Student: The target is a Cupin 2 conserved barrel domain-containing protein from Cyanophyceae, or one domain of it: MVQTTAIDRPFHLQLLLFNPASEQVINFEIVEYTHGQQTLYQQNVMSLGAKTELIEICDEKDVTIAVLEGYGSLTLNQEIIPLEPGRFIFIPAQMSYTLQTQTSLVFLLSRCESNLGLPEKAWAITL

The starting design is a 72-residue minibinder: MKKKLTKQQIEVLKKILKVFGFKNINSFEKDFKKFLKKQKDKIKTPKEKEYFQKFIQIIFLLLIESGEIEAE

Backbone model:
């Protein structure tokens, strides 16, 4: 169980970890990229049970969600976006969203400092 | 950037590449264009495309730096 980053996270993200409607919640950090003492990028694997609803989640950083398994929906700006394996969603900082699972859902959550994305060397992987 | 990845983290990173259809770094451009064709109505703006591209590039970089795959 990986909870070390939960202390430094926004209050709303910690609610994801502690209020599941299902049998199992998995949250572990895959990567944290920092420059000096500033965290620029974090990725966590999240697992939520079926029929879970997380309302009005908001983060100070840009968020991406990459769905690995399962189905559900994400509501952003009153638009309902279906969640399915291979779905990638970008959520700008300060924008609130609601997540609903139909089945158990496994996804990668990334948090990225706004306008201070990844280092230039990460962009050097050529086409 | 050096990252120590656990076996579980490496497995997840490789699974992400498989789910999103990325075979290796050498075929990145081909796989990226193929993915965008499947998602053309769902990844629309240049910023969304940029974040997705960077998302995958970071995964490859992490796996290369960990010694799990080769850069060539």
């Amino acid at each position: 169980m990986v909870q070390t980053t939960a202390i430094d996270r926004p209050f709303h993200l910690q609610l994801l970890l502690f209020n599941p409607a299902s049998e199992q919640v998995i949250n572990f950090e895959i990567v944290e990229y920092t420059h000096g003492q500033q965290t620029l990028y974090q990725q966590n694997v999240m697992s939520l049970g079926a029929k879970t609803e997380l309302i009005e989640i908001c983060d100070e950083k840009d968020v991406t969600i990459a769905v690995l398994e399962g189905y559900g929906s994400l509501t952003l700006n009153q638009e309902i976006i279906p969640l399915e394996p291979g779905r990638f969603i970008f959520i700008p900082a300060q924008m609130s969203y609601t997540l609903q699972t139909q089945t158990s859902l496994v996804f990668l959550l990334s948090r990225c400092e706004s306008n201070l994305g990844l280092p230039e060397k990460a962009w050097a992987i050529t086409l | 950037m050096k990252k120590k990845l656990t076996k579980q983290q490496i497995e997840v990173l490789k699974k992400i590449l498989k789910v999103f259809g990325f075979k290796n770094i050498n075929s990145f451009e081909k796989d990226f264009k193929k993915f965008l064709k499947k998602q053309k109505d769902k990844i629309k703006t240049p910023k969304e495309k940029e974040y997705f591209q960077k998302f995958i590039q970071i995964i490859f970089l992490l796996l290369i730096e960990s010694g799990e795959i080769e850069a060539e």

Where do they meet?

Tutor: Mostly on the target's strands, where hydrophobic residues such as F28, I30, A66, L68, F88, F90 and L108 lie among charged ones such as D62, E69 and R87. The target's W123, I125 and L127 extend the site, and the binder's first and third helices make most of the contacts. All structures and binding effects here are computed, not measured.

Student: Each mutant is compared with the parent, the best design so far. Does V to W at position 12 make a better binder?

Tutor: No, they are predicted to be on par. In the first helix, V12 touches the target's I30 and V45. Tryptophan keeps V45 and trades I30 for F28, L68 and V106. This hydrophobic patch seems to accept a large ring without rewarding it.

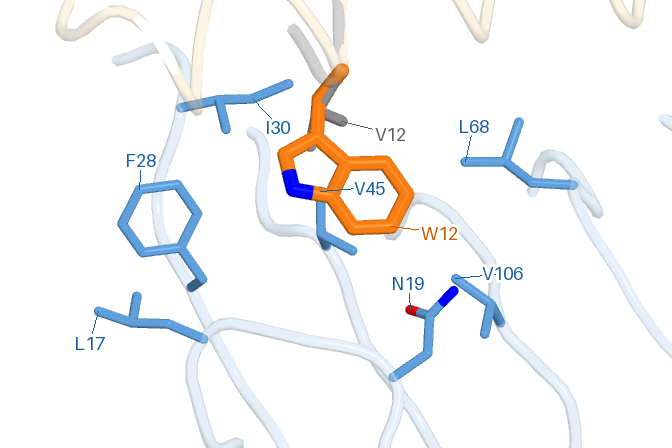
V to W at position 12 near target F28, I30, V45, L68 and V106, with the old side chain gray, the new one orange and target residues blue. Only one of the repeated predictions is pictured each time, with dashes for its possible hydrogen bonds; only those that persist from model to model count as bonds in the text.

Student: What is the consequence of Q to K at position 9 with F to H at position 20?

Tutor: A steep predicted decline. Both lie in the first helix: Q9 touches the target's F28 and hydrogen-bonds to its E29 backbone, while F20 rests against its A66, G86, R87 and F88. The mutant has no reliable pose. Polar histidine may suit that surface poorly, but the substitutions are not separated here.

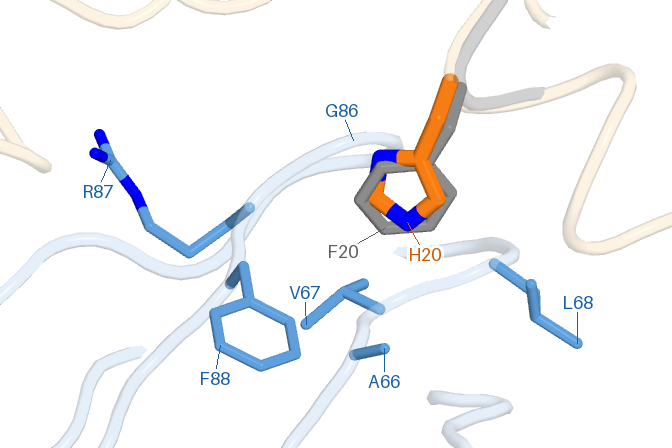
F to H at position 20, overlaid on the parent's pose, near target A66, G86, R87 and F88.

Student: How does Y to K at position 51 alter recognition?

Tutor: Predicted recognition is about unchanged. In the third helix, Y51 hydrogen-bonds to the target's D62 and touches its F90 and C112. Lysine keeps F90 and forms a salt bridge with D62, perhaps making up for the lost ring. Other contacts shift, but the parent stays.

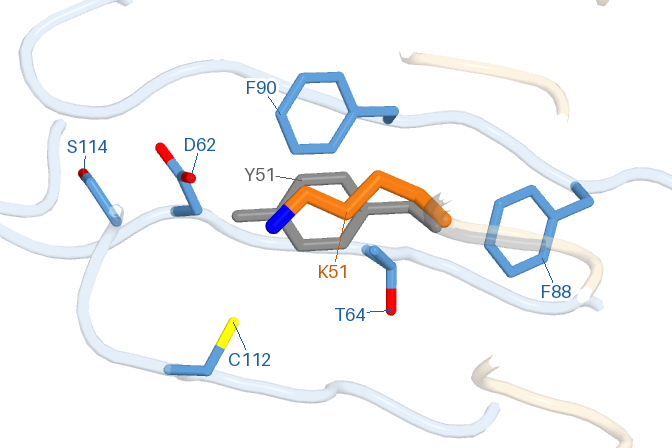
Y to K at position 51 near target D62, F90 and C112.

Student: Would you expect Q to R at position 39 to help?

Tutor: No, it should hinder engagement severely. Q39, in the second helix, hydrogen-bonds to the target's R87, and the mutant cannot be placed with confidence. Replacing a neutral partner with a second positive charge plausibly causes repulsion.

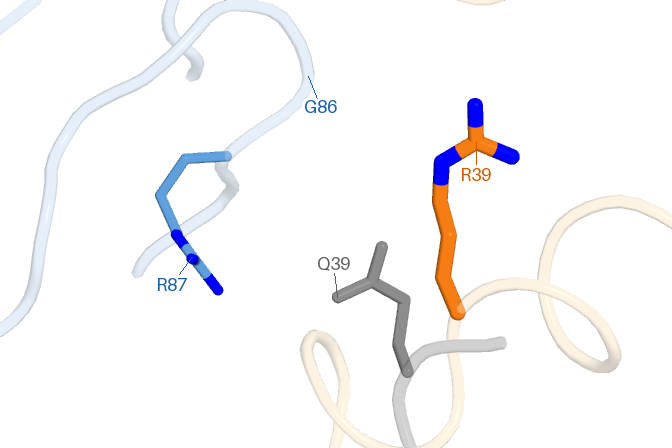
Q to R at position 39 near target G86 and R87.

Student: Is the mutant with F to H at position 55 a better binder?

Tutor: No, it is predicted to be poorer. F55 reaches from the third helix to the target's A66, F88 and L108. With histidine the pose is uncertain, but a smaller, polar ring probably covers this nonpolar patch less well.

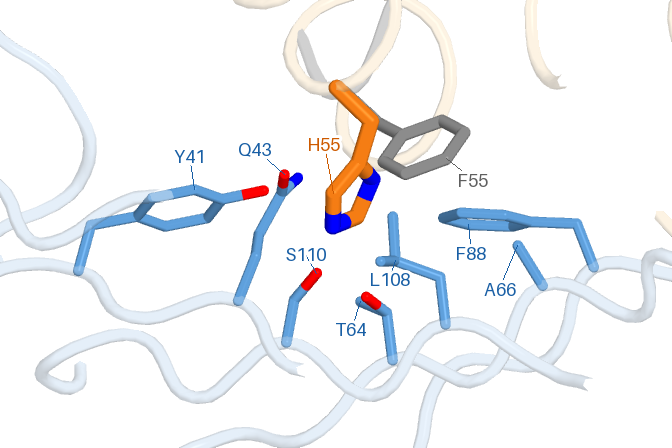
F to H at position 55, overlaid on the parent's pose, near target A66, F88 and L108.

Student: How would you sum up F to Y at position 52?

Tutor: As a large predicted decline. F52, in the third helix, leans against the target's F88, and the mutant has no dependable pose. Tyrosine adds only a hydroxyl, which may lack room or a hydrogen-bond partner.

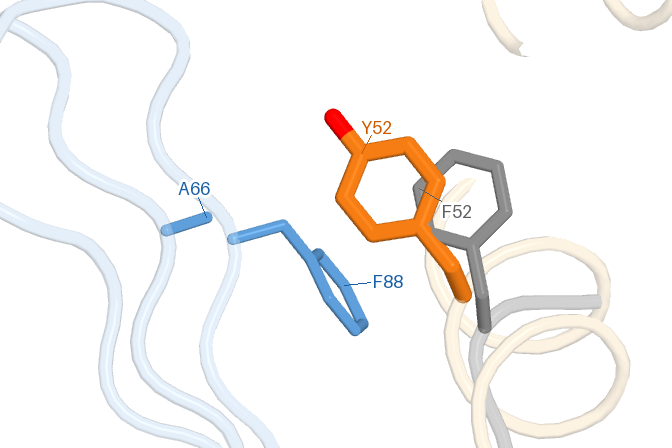
F to Y at position 52 near target A66 and F88.

Student: How do V to L at position 19 and E to L at position 29 affect recognition?

Tutor: It worsens greatly in the prediction. The binder's V19, in the first helix, touches the target's P85; the binder's E29, in the second, only grazes the target's L127. No convincing pose emerges. Crowding by the longer leucine at 19 or loss of the charge at 29 could be responsible.

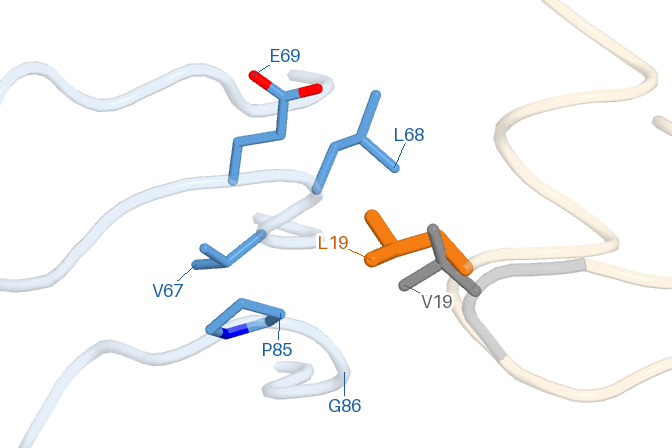
V to L at position 19, overlaid on the parent's pose, near target L68, E69 and P85.

Student: Should F to I at position 52 help engagement?

Tutor: No, it should hinder it badly, and again the placement is unreliable. Isoleucine is hydrophobic but branched, so the fit against the target's F88 may depend on phenylalanine's shape as well as its nonpolar character.

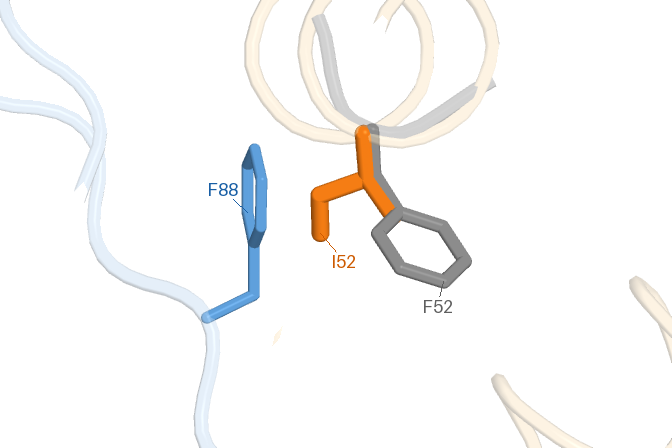
F to I at position 52, overlaid on the parent's pose, near target F88.

Student: Does F to K at position 20 with K to N at position 54 give a better binder?

Tutor: No, a far poorer one is predicted, without a trustworthy pose. Lysine at 20 replaces a ring with a positive charge near the target's R87. Asparagine shortens K54, which stretches from the third helix along the target's L118 and W123. Either could hurt, though both mutants that make position 20 polar fare very badly.

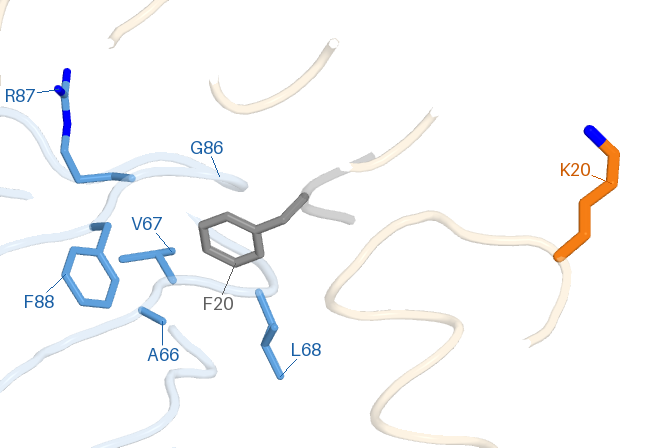
F to K at position 20, overlaid on the parent's pose, near target A66, R87 and F88.

Student: What is the effect of L to I at position 5?

Tutor: None, or nearly none, is predicted. L5, in the opening loop, just brushes the target's I30, and isoleucine makes no lasting contact. The binder's Q9 also loses the target's F28, at no apparent cost.

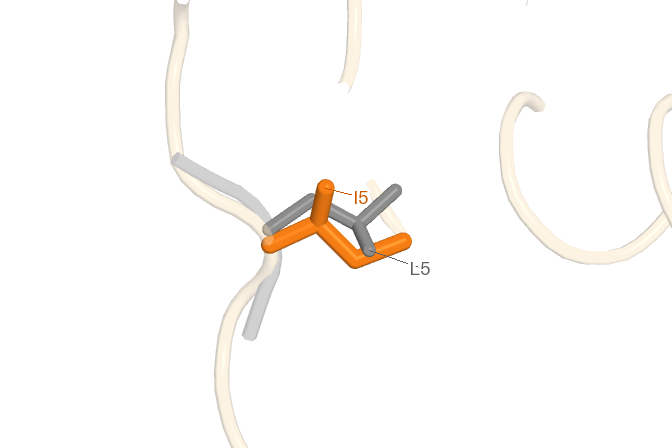
L to I at position 5, with the old binder overlaid on the new pose and no target residue close enough to draw.

Student: What does F to Y at position 28 do to recognition?

Tutor: Predicted recognition improves, and this mutant becomes the parent. The binder's F28, in the second helix, hardly reaches the target's L127, whereas tyrosine settles against the target's W123. The gain may come from this aromatic contact, with the hydroxyl tolerated at the edge of the site.

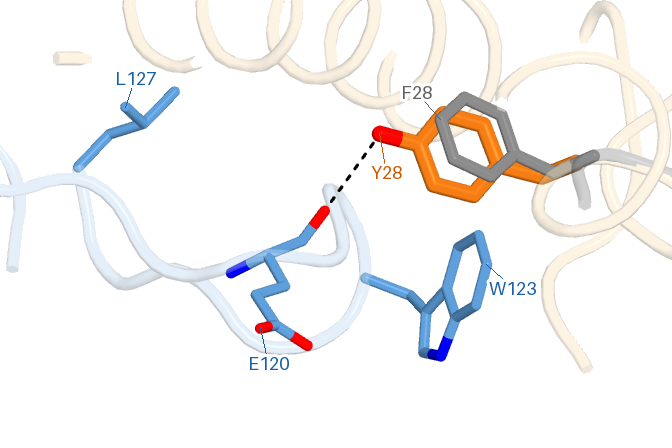
F to Y at position 28 near target E120, W123 and L127.

Student: Would you expect K to F at position 42 to help this new parent?

Tutor: Yes, it should help, and it is carried forward. K42, in the loop after the second helix, holds a positive charge close to the target's R87. Phenylalanine still touches R87 and adds the target's I81 and P82. Relieving repulsion and covering nonpolar surface probably both contribute, although the binder's L13 loses the target's I30.

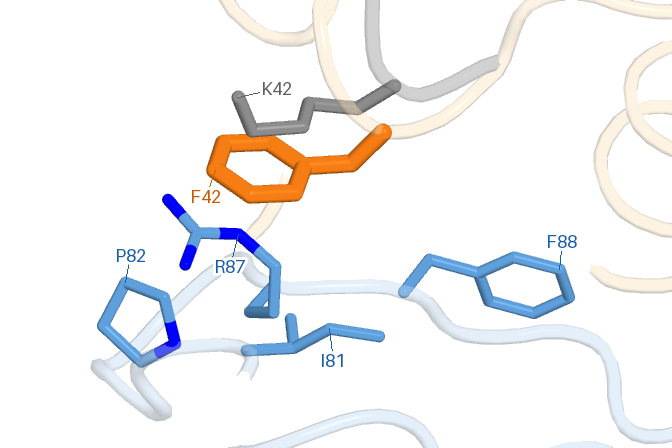
K to F at position 42 near target I81, P82 and R87.

Student: Is the mutant with Q to K at position 9 and Q to K at position 57 a better binder?

Tutor: Yes, it is predicted to be better, and it becomes the parent. Q9 by now only skims the target's E29 and I30; lysine lies along the target's F28 and I30 and hydrogen-bonds to its E29 backbone. In the third helix, position 57 trades the target's E120 for I125 and L127. Lysine's long hydrocarbon stem may serve at both places, but the pose also shifts, so neither substitution can take the credit. Lysine at 9 being acceptable here casts suspicion on histidine at 20 in the earlier pair, although the parent differs.

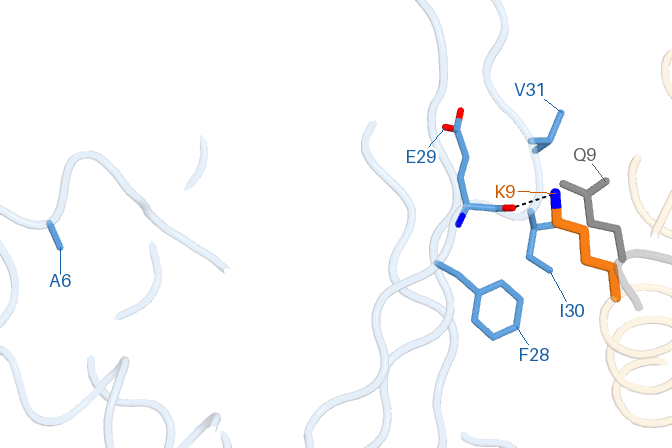
Q to K at position 9 near target F28, E29 and I30.

Student: Briefly, what follows from K to T at position 3?

Tutor: Essentially no predicted change. In the starting design this loop residue touches the target's V31 and E32 backbone, but in the present parent it has no steady partner, and neither does threonine. The binder's K9 loses the target's I30 and K54 loses L118, without evident penalty.

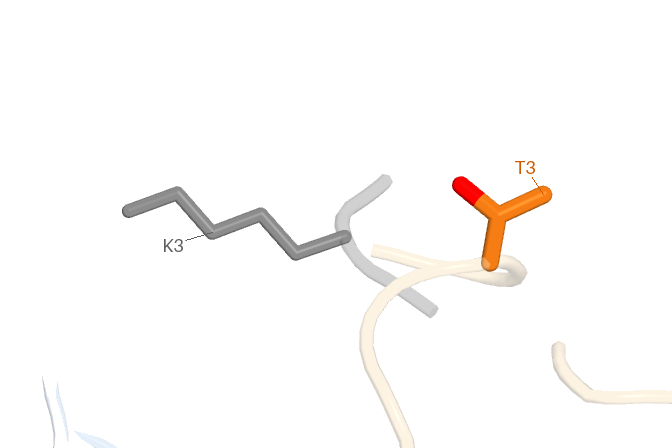
K to T at position 3, with the old binder overlaid on the new pose and no target residue near enough to show.

Student: How does F to W at position 42 alter recognition?

Tutor: It stays about the same in the prediction, so phenylalanine remains. Tryptophan meets the same target residues, I81, P82 and R87, while the binder's K57 loses the target's I125. Either aromatic side chain seems sufficient.

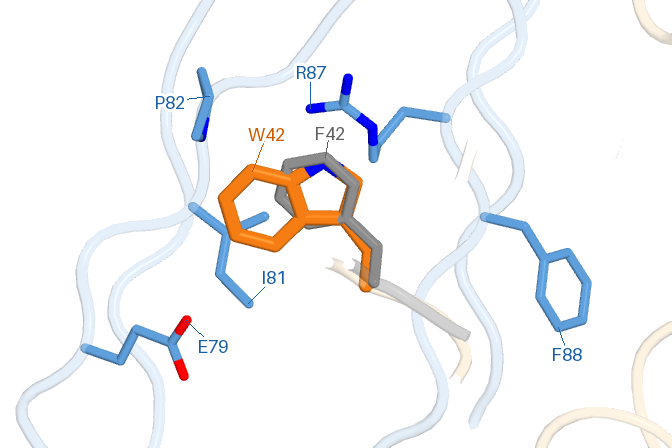
F to W at position 42 near target I81, P82 and R87.

Student: Would you expect F to S at position 52 to help?

Tutor: No, it should hinder engagement. Serine still touches the target's F88, but the binder's F20 and Q39 lose the target's R87, and F42 loses P82. New contacts from the binder's K9 and V19 apparently do not compensate. Together with the tyrosine and isoleucine mutants, this suggests that phenylalanine's particular shape helps seat the surrounding interface.

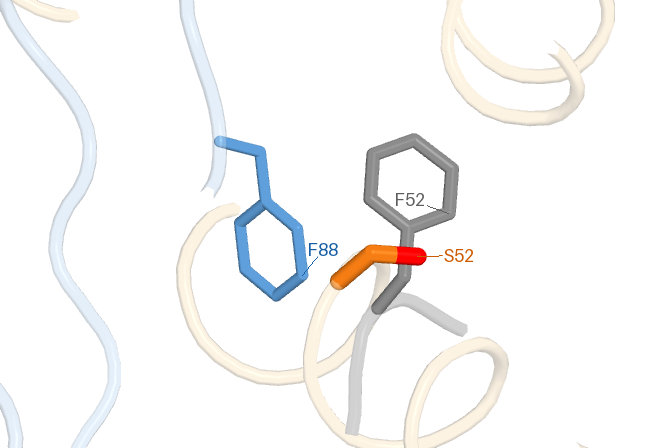
F to S at position 52 near target F88.

Student: Which design is best overall?

Tutor: The one combining F to Y at position 28, K to F at position 42, and Q to K at positions 9 and 57. It is predicted to bind far better than the start, with a confidently modelled interface, though Y28 is not among its main contacts.

Its sequence is: MKKKLTKQKIEVLKKILKVFGFKNINSYEKDFKKFLKKQKDFIKTPKEKEYFQKFIKIIFLLLIESGEIEAE

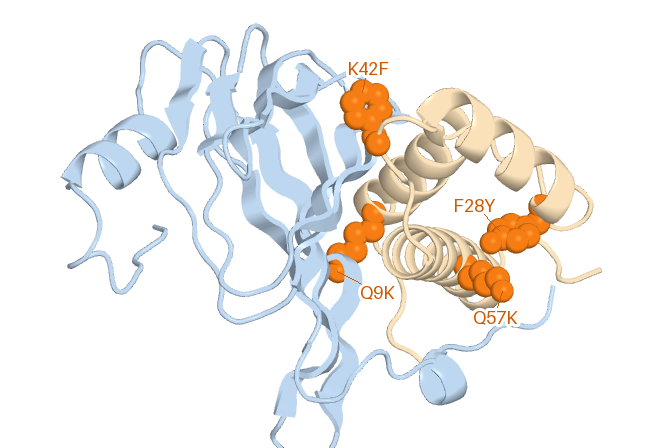
The final complex, with the target pale blue, the binder pale orange and side chains that differ from the start as orange spheres.

Student: So what does this target want from a binder?

Tutor: The predictions favor phenylalanine at binder positions 52 and 55, and probably 20, covering the surface around the target's A66, F88 and L108. Beside the target's R87, they favor a neutral hydrogen-bonding residue at 39 and an aromatic one at 42. Position 51 can meet the target's D62 with tyrosine or lysine. Tyrosine is preferred to phenylalanine at 28, and lysines at 9 and 57 are favored as a pair. Positions 3, 5 and 12 tolerate the substitutions tried.

The predictions argue against positive charge near the target's R87, polar replacements in the phenylalanine cluster, and even conservative changes at 52. They also disfavor leucines at 19 and 29 together, and give no reward for extra bulk alone at 12 or 42.